The target is a YchJ-like middle NTF2-like domain-containing protein from Polyangiaceae, possibly just one domain of it.

Target sequence: MAPARDCPCCSGLQYARCCAPYHRGEREAPTAEALMRSRFSAYARKESAYVFRTLHPEHEDKKRPEAKVLREIRDATSTLKFMRLDVLDRDGPDEAGVWHVLFHARVFEKGKNRSFIELSEFAHDGVGIRYRSGKQMPAAYVTDPAGLTIAAFRAMDP

The starting design was a 68-residue minibinder: QKMTPTDKVLKELRKFLKKEVHKYKKELGQIAFQYIANKEYKKLIKKYGVKNDHLLLYRHVMRFLKSQ

Modelled complex:
């Protein structure tokens, strides 16, 4: 876990000056990367309402009762330690208005490595940029996560 | 043609996955499931003398999850 003052999103900024305004609803994340970082820090800080609020309407969890989804987020993250986030690559928007962010999340569950690479999709919902979907692969399956690009990740056809 | 060693690995892996899947159907549970699948896969590839293939494993587990 990052030091109490450092933002868990690994931006190098203090939480109060990084993700806190987003979590408090004072500002919308201005880019897909900023939204991705804010969602990672929300998981680390158990800001489950923010995780749900930033889902795109097309996300499967937005089609389910909010209270149930919030319980599942809290339950799923209760045993997880979110140790580090590295943004590896990003692109967009494409012709359909979609951004992508490729990232490496170092996550542990009761000492067990649960680290993963994700290619996430983001789109605007009329209010702000929202998380639409993601494709995850265990980081252990990737030889050189630090150098991975979106093109290389897609070539593995995860 | 008879089952290859890889086919035997995947068949036994599928039996293991069927026993374990219900524990991991939460938001981040797919990643945990992939890791426990990998642990069993490593045992099975050693048993049958099969080379480690992480992409084959990943795709097999994802196809399994979609079928559930």

The site lay along a target strand carrying Q136, M137 and P138, flanked by the R114 loop and the helical residues Y141 and M156. The binder met it with its second and third helices. All structures and outcomes here were computed, so better and worse refer to predictions rather than measured affinities.

## Mutant 1: Y35S and Y58V

Owing to Y35S and Y58V, the predicted complex weakened sharply. Binder Y35 had lain against target residues 113–115, P138 and A140, and binder Y58 against the strand and target Y141. Both had hydrogen-bonded to target backbone. Small side chains probably could not cover that surface, though the blame could not be divided.

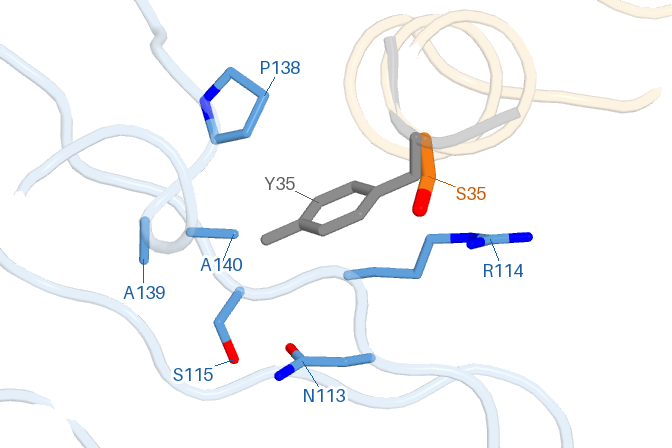
Y35S overlaid on the earlier pose near target R114, S115 and P138, with the old side chain gray, the new one orange and target residues blue. The close-ups each come from a single predicted structure, whose polar contacts are dashed; the text goes by what most predictions agree on, which may be fewer bonds.

## Mutant 2: Y58W

Against the best design so far, still the start, Y58W lost heavily on predicted affinity. Tryptophan is bulkier than tyrosine and lacks its hydroxyl, so it may have disturbed the hydrogen bond to target Q136's backbone. No reliable pose emerged to check this.

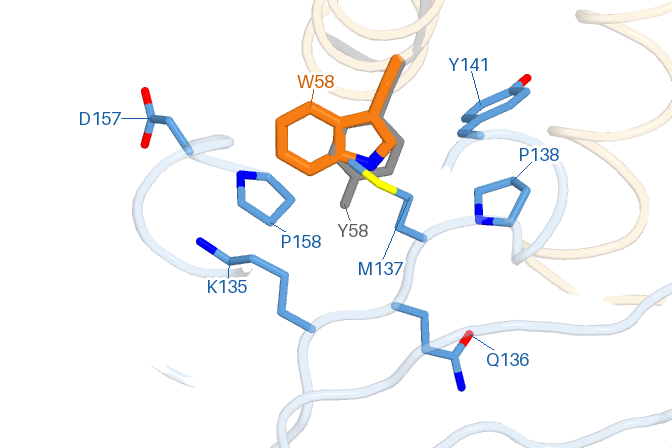
Y58W overlaid on the earlier pose beside target Q136, M137 and Y141.

## Mutant 3: L28F

After L28F, the binder was predicted to bind far more loosely. This loop leucine had only grazed target A76, yet the mutant could not be placed with confidence. So faint a contact did not explain the loss.

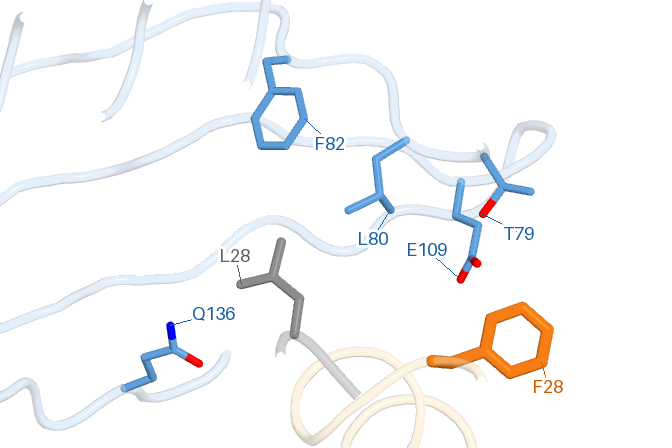
L28F overlaid on the earlier pose near target L80, F82 and Q136.

## Mutant 4: Y58R

Following Y58R, the binder was expected to hold the target much less tightly, and its placement became uncertain. A flexible, charged chain was probably a poor substitute for a ring among target M137, P138 and Y141.

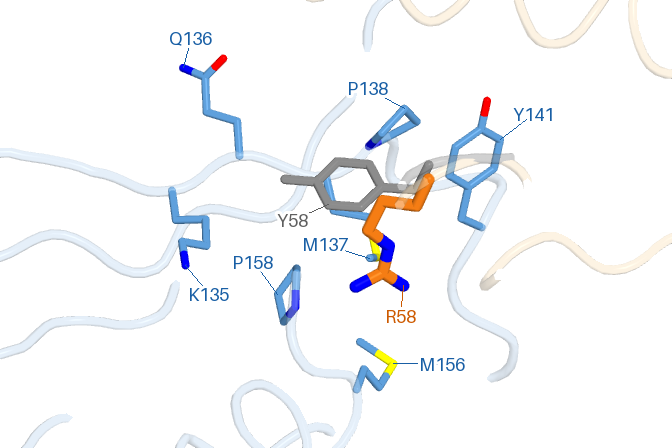
Y58R overlaid on the earlier pose among target M137, P138 and Y141.

## Mutant 5: Y35F and H54P

With Y35F and H54P, the modelled complex became far weaker and had no dependable pose. Binder position 35 lost its hydroxyl, while proline displaced a histidine that had rested on target Y141. Proline may also have distorted helix 3, but this pair could not separate the effects.

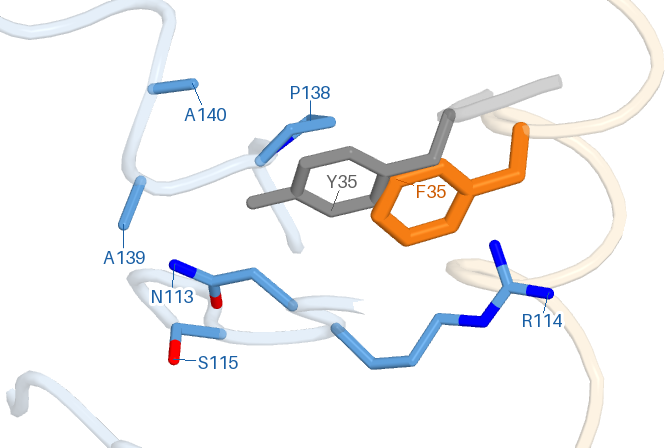
Y35F beside target R114, S115 and P138.

## Mutant 6: Q34H

Compared with the start, Q34H won on predicted affinity and became the best design so far. Like the glutamine, this helix 2 histidine touched target P138 and made a backbone hydrogen bond with target Y141. A flat ring may have suited the proline better, but the unchanged contacts left the gain unexplained.

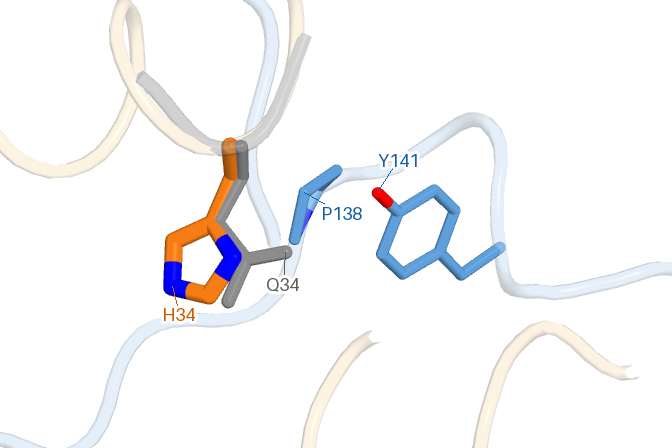
Q34H next to target P138 and Y141.

## Mutant 7: A32D

After A32D was added to the Q34H design, predicted binding stayed about the same. Alanine had touched target R114, whereas aspartate sat near the like-charged target E109. Binder H34 and Y35 lost contacts, but binder E27 gained a salt bridge to target R39, and binder E27 and Q30 gained hydrogen bonds. These shifts plausibly cancelled, and the replacement was not kept.

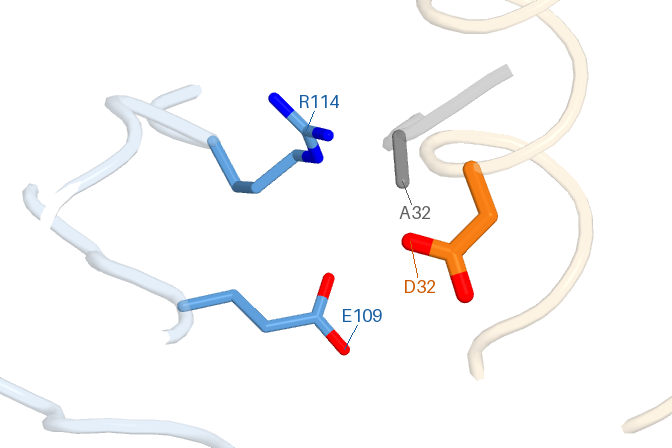
A32D near target E109 and R114.

## Mutant 8: H34I and H54M

Following H34I and H54M, computed binding was much weaker, with no trustworthy pose. The two histidines had contacted target P138 and Y141. Aliphatic chains may have fitted those rings poorly, though either replacement could have been responsible.

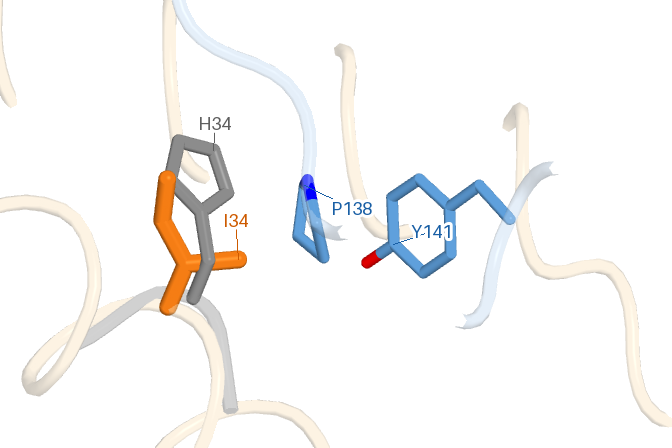
H34I beside target P138 and Y141.

## Mutant 9: I36A and Y58W

Owing to I36A and Y58W together, the predicted complex strengthened, and both were carried forward. Binder position 36 had no lasting target contact before or after. W58 gave up the bond to target Q136, kept target M137 and Y141, and reached M156 and D157. Binder Q30 gained hydrogen bonds to the backbone of target G134 and Q136, while binder A32 and Y35 lost some packing.

Y58W alone had fared badly in the starting design, so its effect apparently depended on context. A36, H34 or both may have let the helices settle around the larger ring.

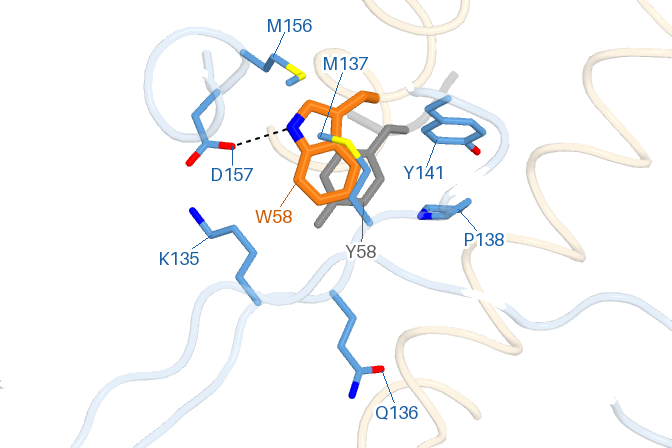
Y58W among target M137, Y141, M156 and D157.

## Mutant 10: L28S and Y35N

Against the new best design so far, L28S with Y35N lost badly on predicted affinity. Binder L28 had by now been resting on target Y43, and binder Y35 on target R114 and P138. Small polar residues probably stripped away packing, though no convincing pose showed which loss mattered.

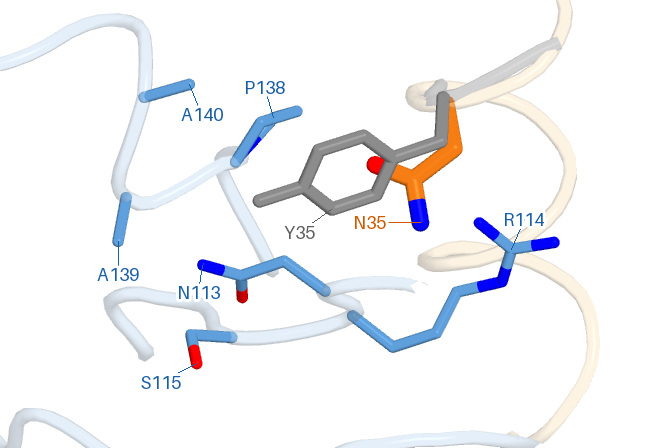
Y35N overlaid on the earlier pose near target R114, S115 and P138.

## Mutant 11: R63K

After R63K, the binder was expected to bind far more loosely. The helix 3 arginine had leaned on target P158, while lysine found no steady partner. The charge was unchanged, so arginine's reach or flat end may have mattered. A new contact between binder L28 and target T77 did not compensate.

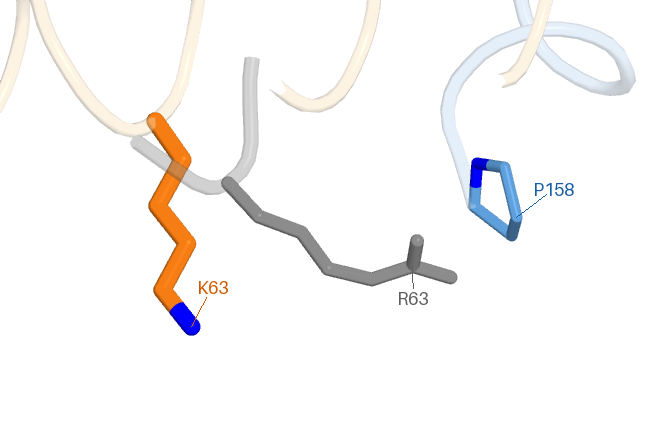
R63K near target P158.

## Mutant 12: Q30N

Following Q30N, the modelled binder held the target less tightly. Glutamine had packed against target Q136 and hydrogen-bonded to the backbone there and at G134. Asparagine made only a backbone hydrogen bond with Q136. Being one methylene shorter, it probably could not span that stretch of strand.

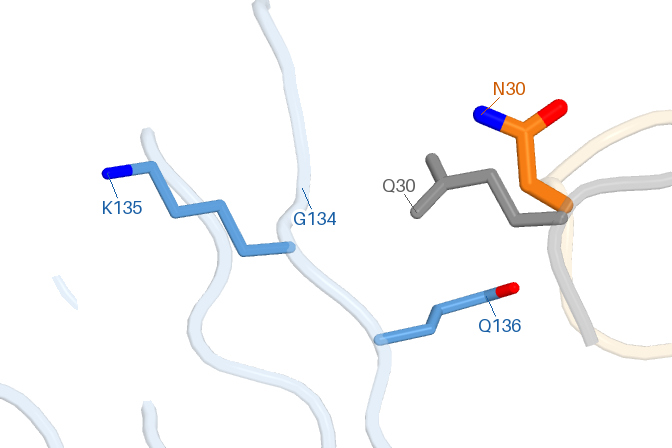
Q30N alongside target G134, K135 and Q136.

## Mutant 13: H34L

Owing to H34L, the predicted complex weakened. Leucine still touched target P138 and made a backbone hydrogen bond with target Y141, and binder L28 picked up target L80. However, binder Q30 lost its bond to target G134, suggesting that the cost arose one helical turn away.

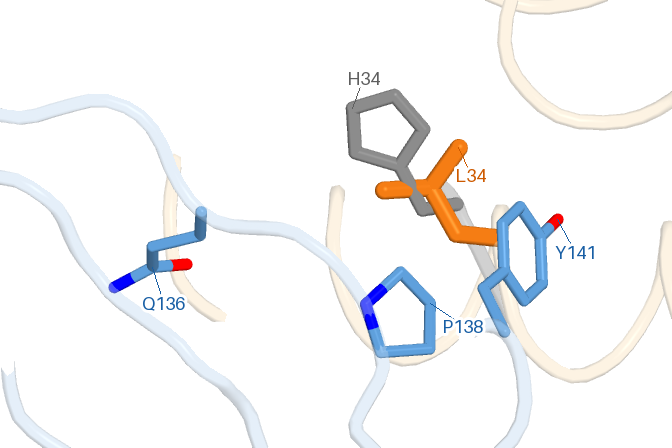
H34L near target Q136, P138 and Y141.

## Mutant 14: Y35F

Against the best design so far, Y35F won on predicted affinity and was kept. Phenylalanine preserved the packing against target R114 and P138 while dropping the hydrogen bond to target S115's backbone. That bond may not have repaid the cost of taking a hydroxyl out of water. This also cast suspicion on H54P in mutant 5, although the background differed.

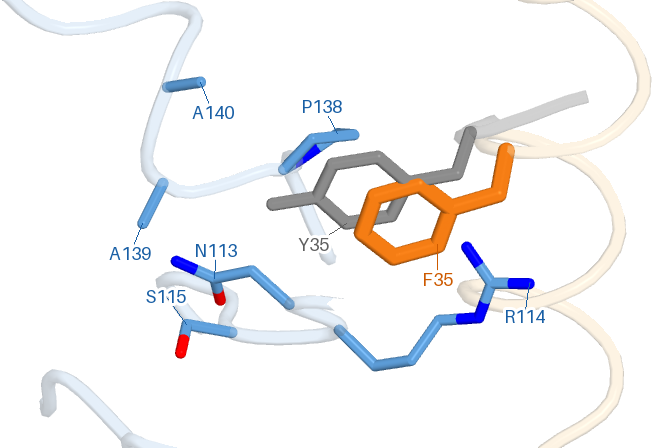
Y35F with target R114, S115 and P138.

## Mutant 15: F35N and L55F

After F35N and L55F, computed binding was far looser and the pose was unresolved. Asparagine removed the ring lying on target R114 and P138, while phenylalanine may have crowded target M156, which binder L55 had touched. Neither was tested alone.

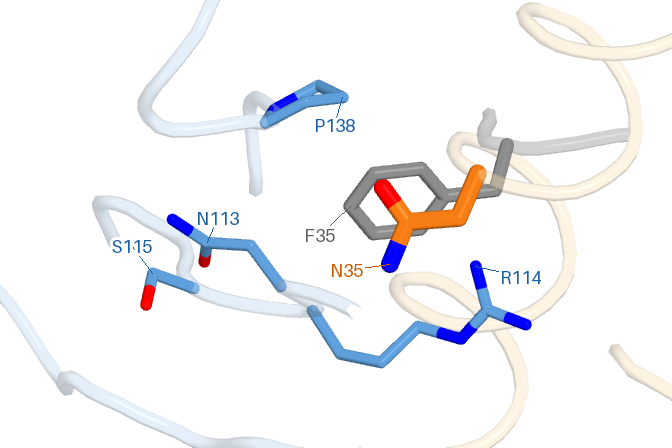
F35N near target R114, S115 and P138.

## Mutant 16: R59F

Following R59F, the binder was predicted to grip much less tightly. Arginine had hydrogen-bonded to target M156's backbone and touched target P158. Phenylalanine's side chain cannot make that bond, and it turned up in a different pose, against target Y43, A76, T77, L80 and F82. The arginine had probably helped hold helix 3 in position.

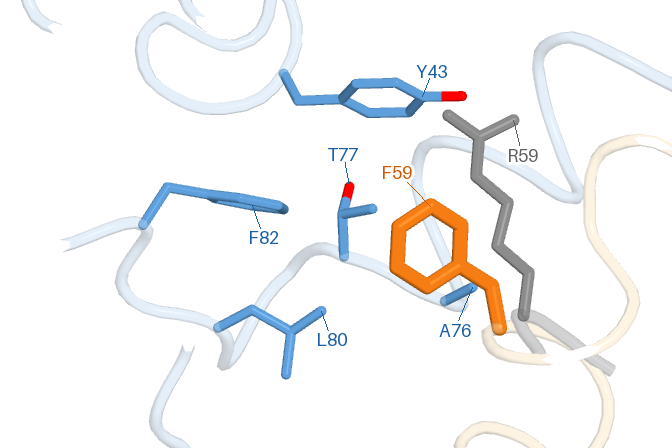
R59F with the old binder overlaid on the new pose, near target Y43, L80 and F82.

## Mutant 17: K25Y and H34S

With K25Y and H34S, the modelled complex weakened greatly and lacked a credible pose. Binder K25, in a loop, had only brushed target R64, whereas binder H34 had touched target P138 and bonded to target Q136's backbone. Losing the histidine seemed the likelier cause, but the tyrosine could not be excluded.

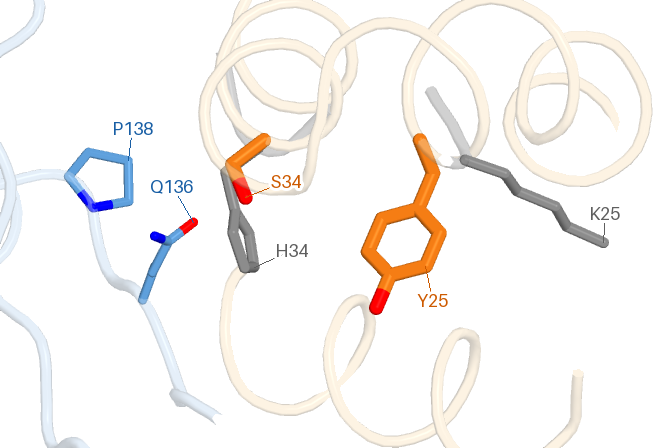
H34S and K25Y overlaid on the earlier pose, with target Q136 and P138.

## What the predictions favored

The best design overall was mutant 14: QKMTPTDKVLKELRKFLKKEVHKYKKELGQIAFHFAANKEYKKLIKKYGVKNDHLLLWRHVMRFLKSQ

It carried Q34H, Y35F, I36A and Y58W, ranked far above the start, and had a confidently predicted interface.

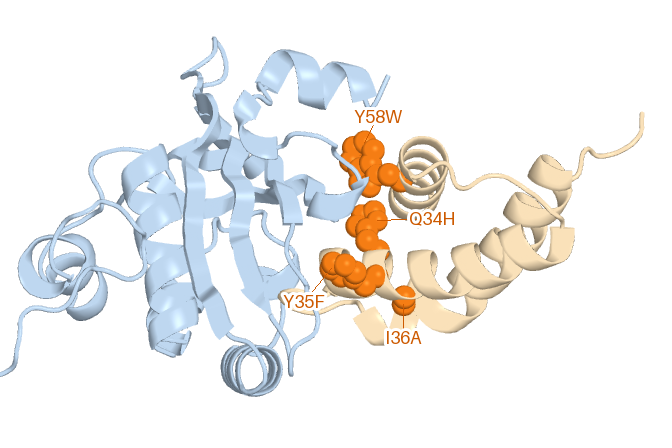
The whole final complex, with the target pale blue, the binder pale orange and side chains that differ from the start as orange spheres.

The predictions favored a binder that hydrogen-bonded to the backbone of the target's G134–P138 strand and covered the neighboring side chains with rings. On binder helix 2, that meant glutamine's reach at 30, with I31, histidine at 34 and phenylalanine at 35 gathered around target P138. On helix 3, it meant an aromatic at 58 against target M137 and Y141, with tryptophan favored only alongside H34 and A36. Arginine was preferred at 59 and 63, although R63 was not among the final contacts. Binder E27 paired with target R39, and binder N38, H54 and L57 surrounded target Y141, but none of these was varied alone.

The predictions argued against shortening binder Q30, putting phenylalanine at 28, or replacing either arginine. Every mutant that removed a ring from binder position 34, 35 or 58 also fared worse, though most of those carried a second replacement.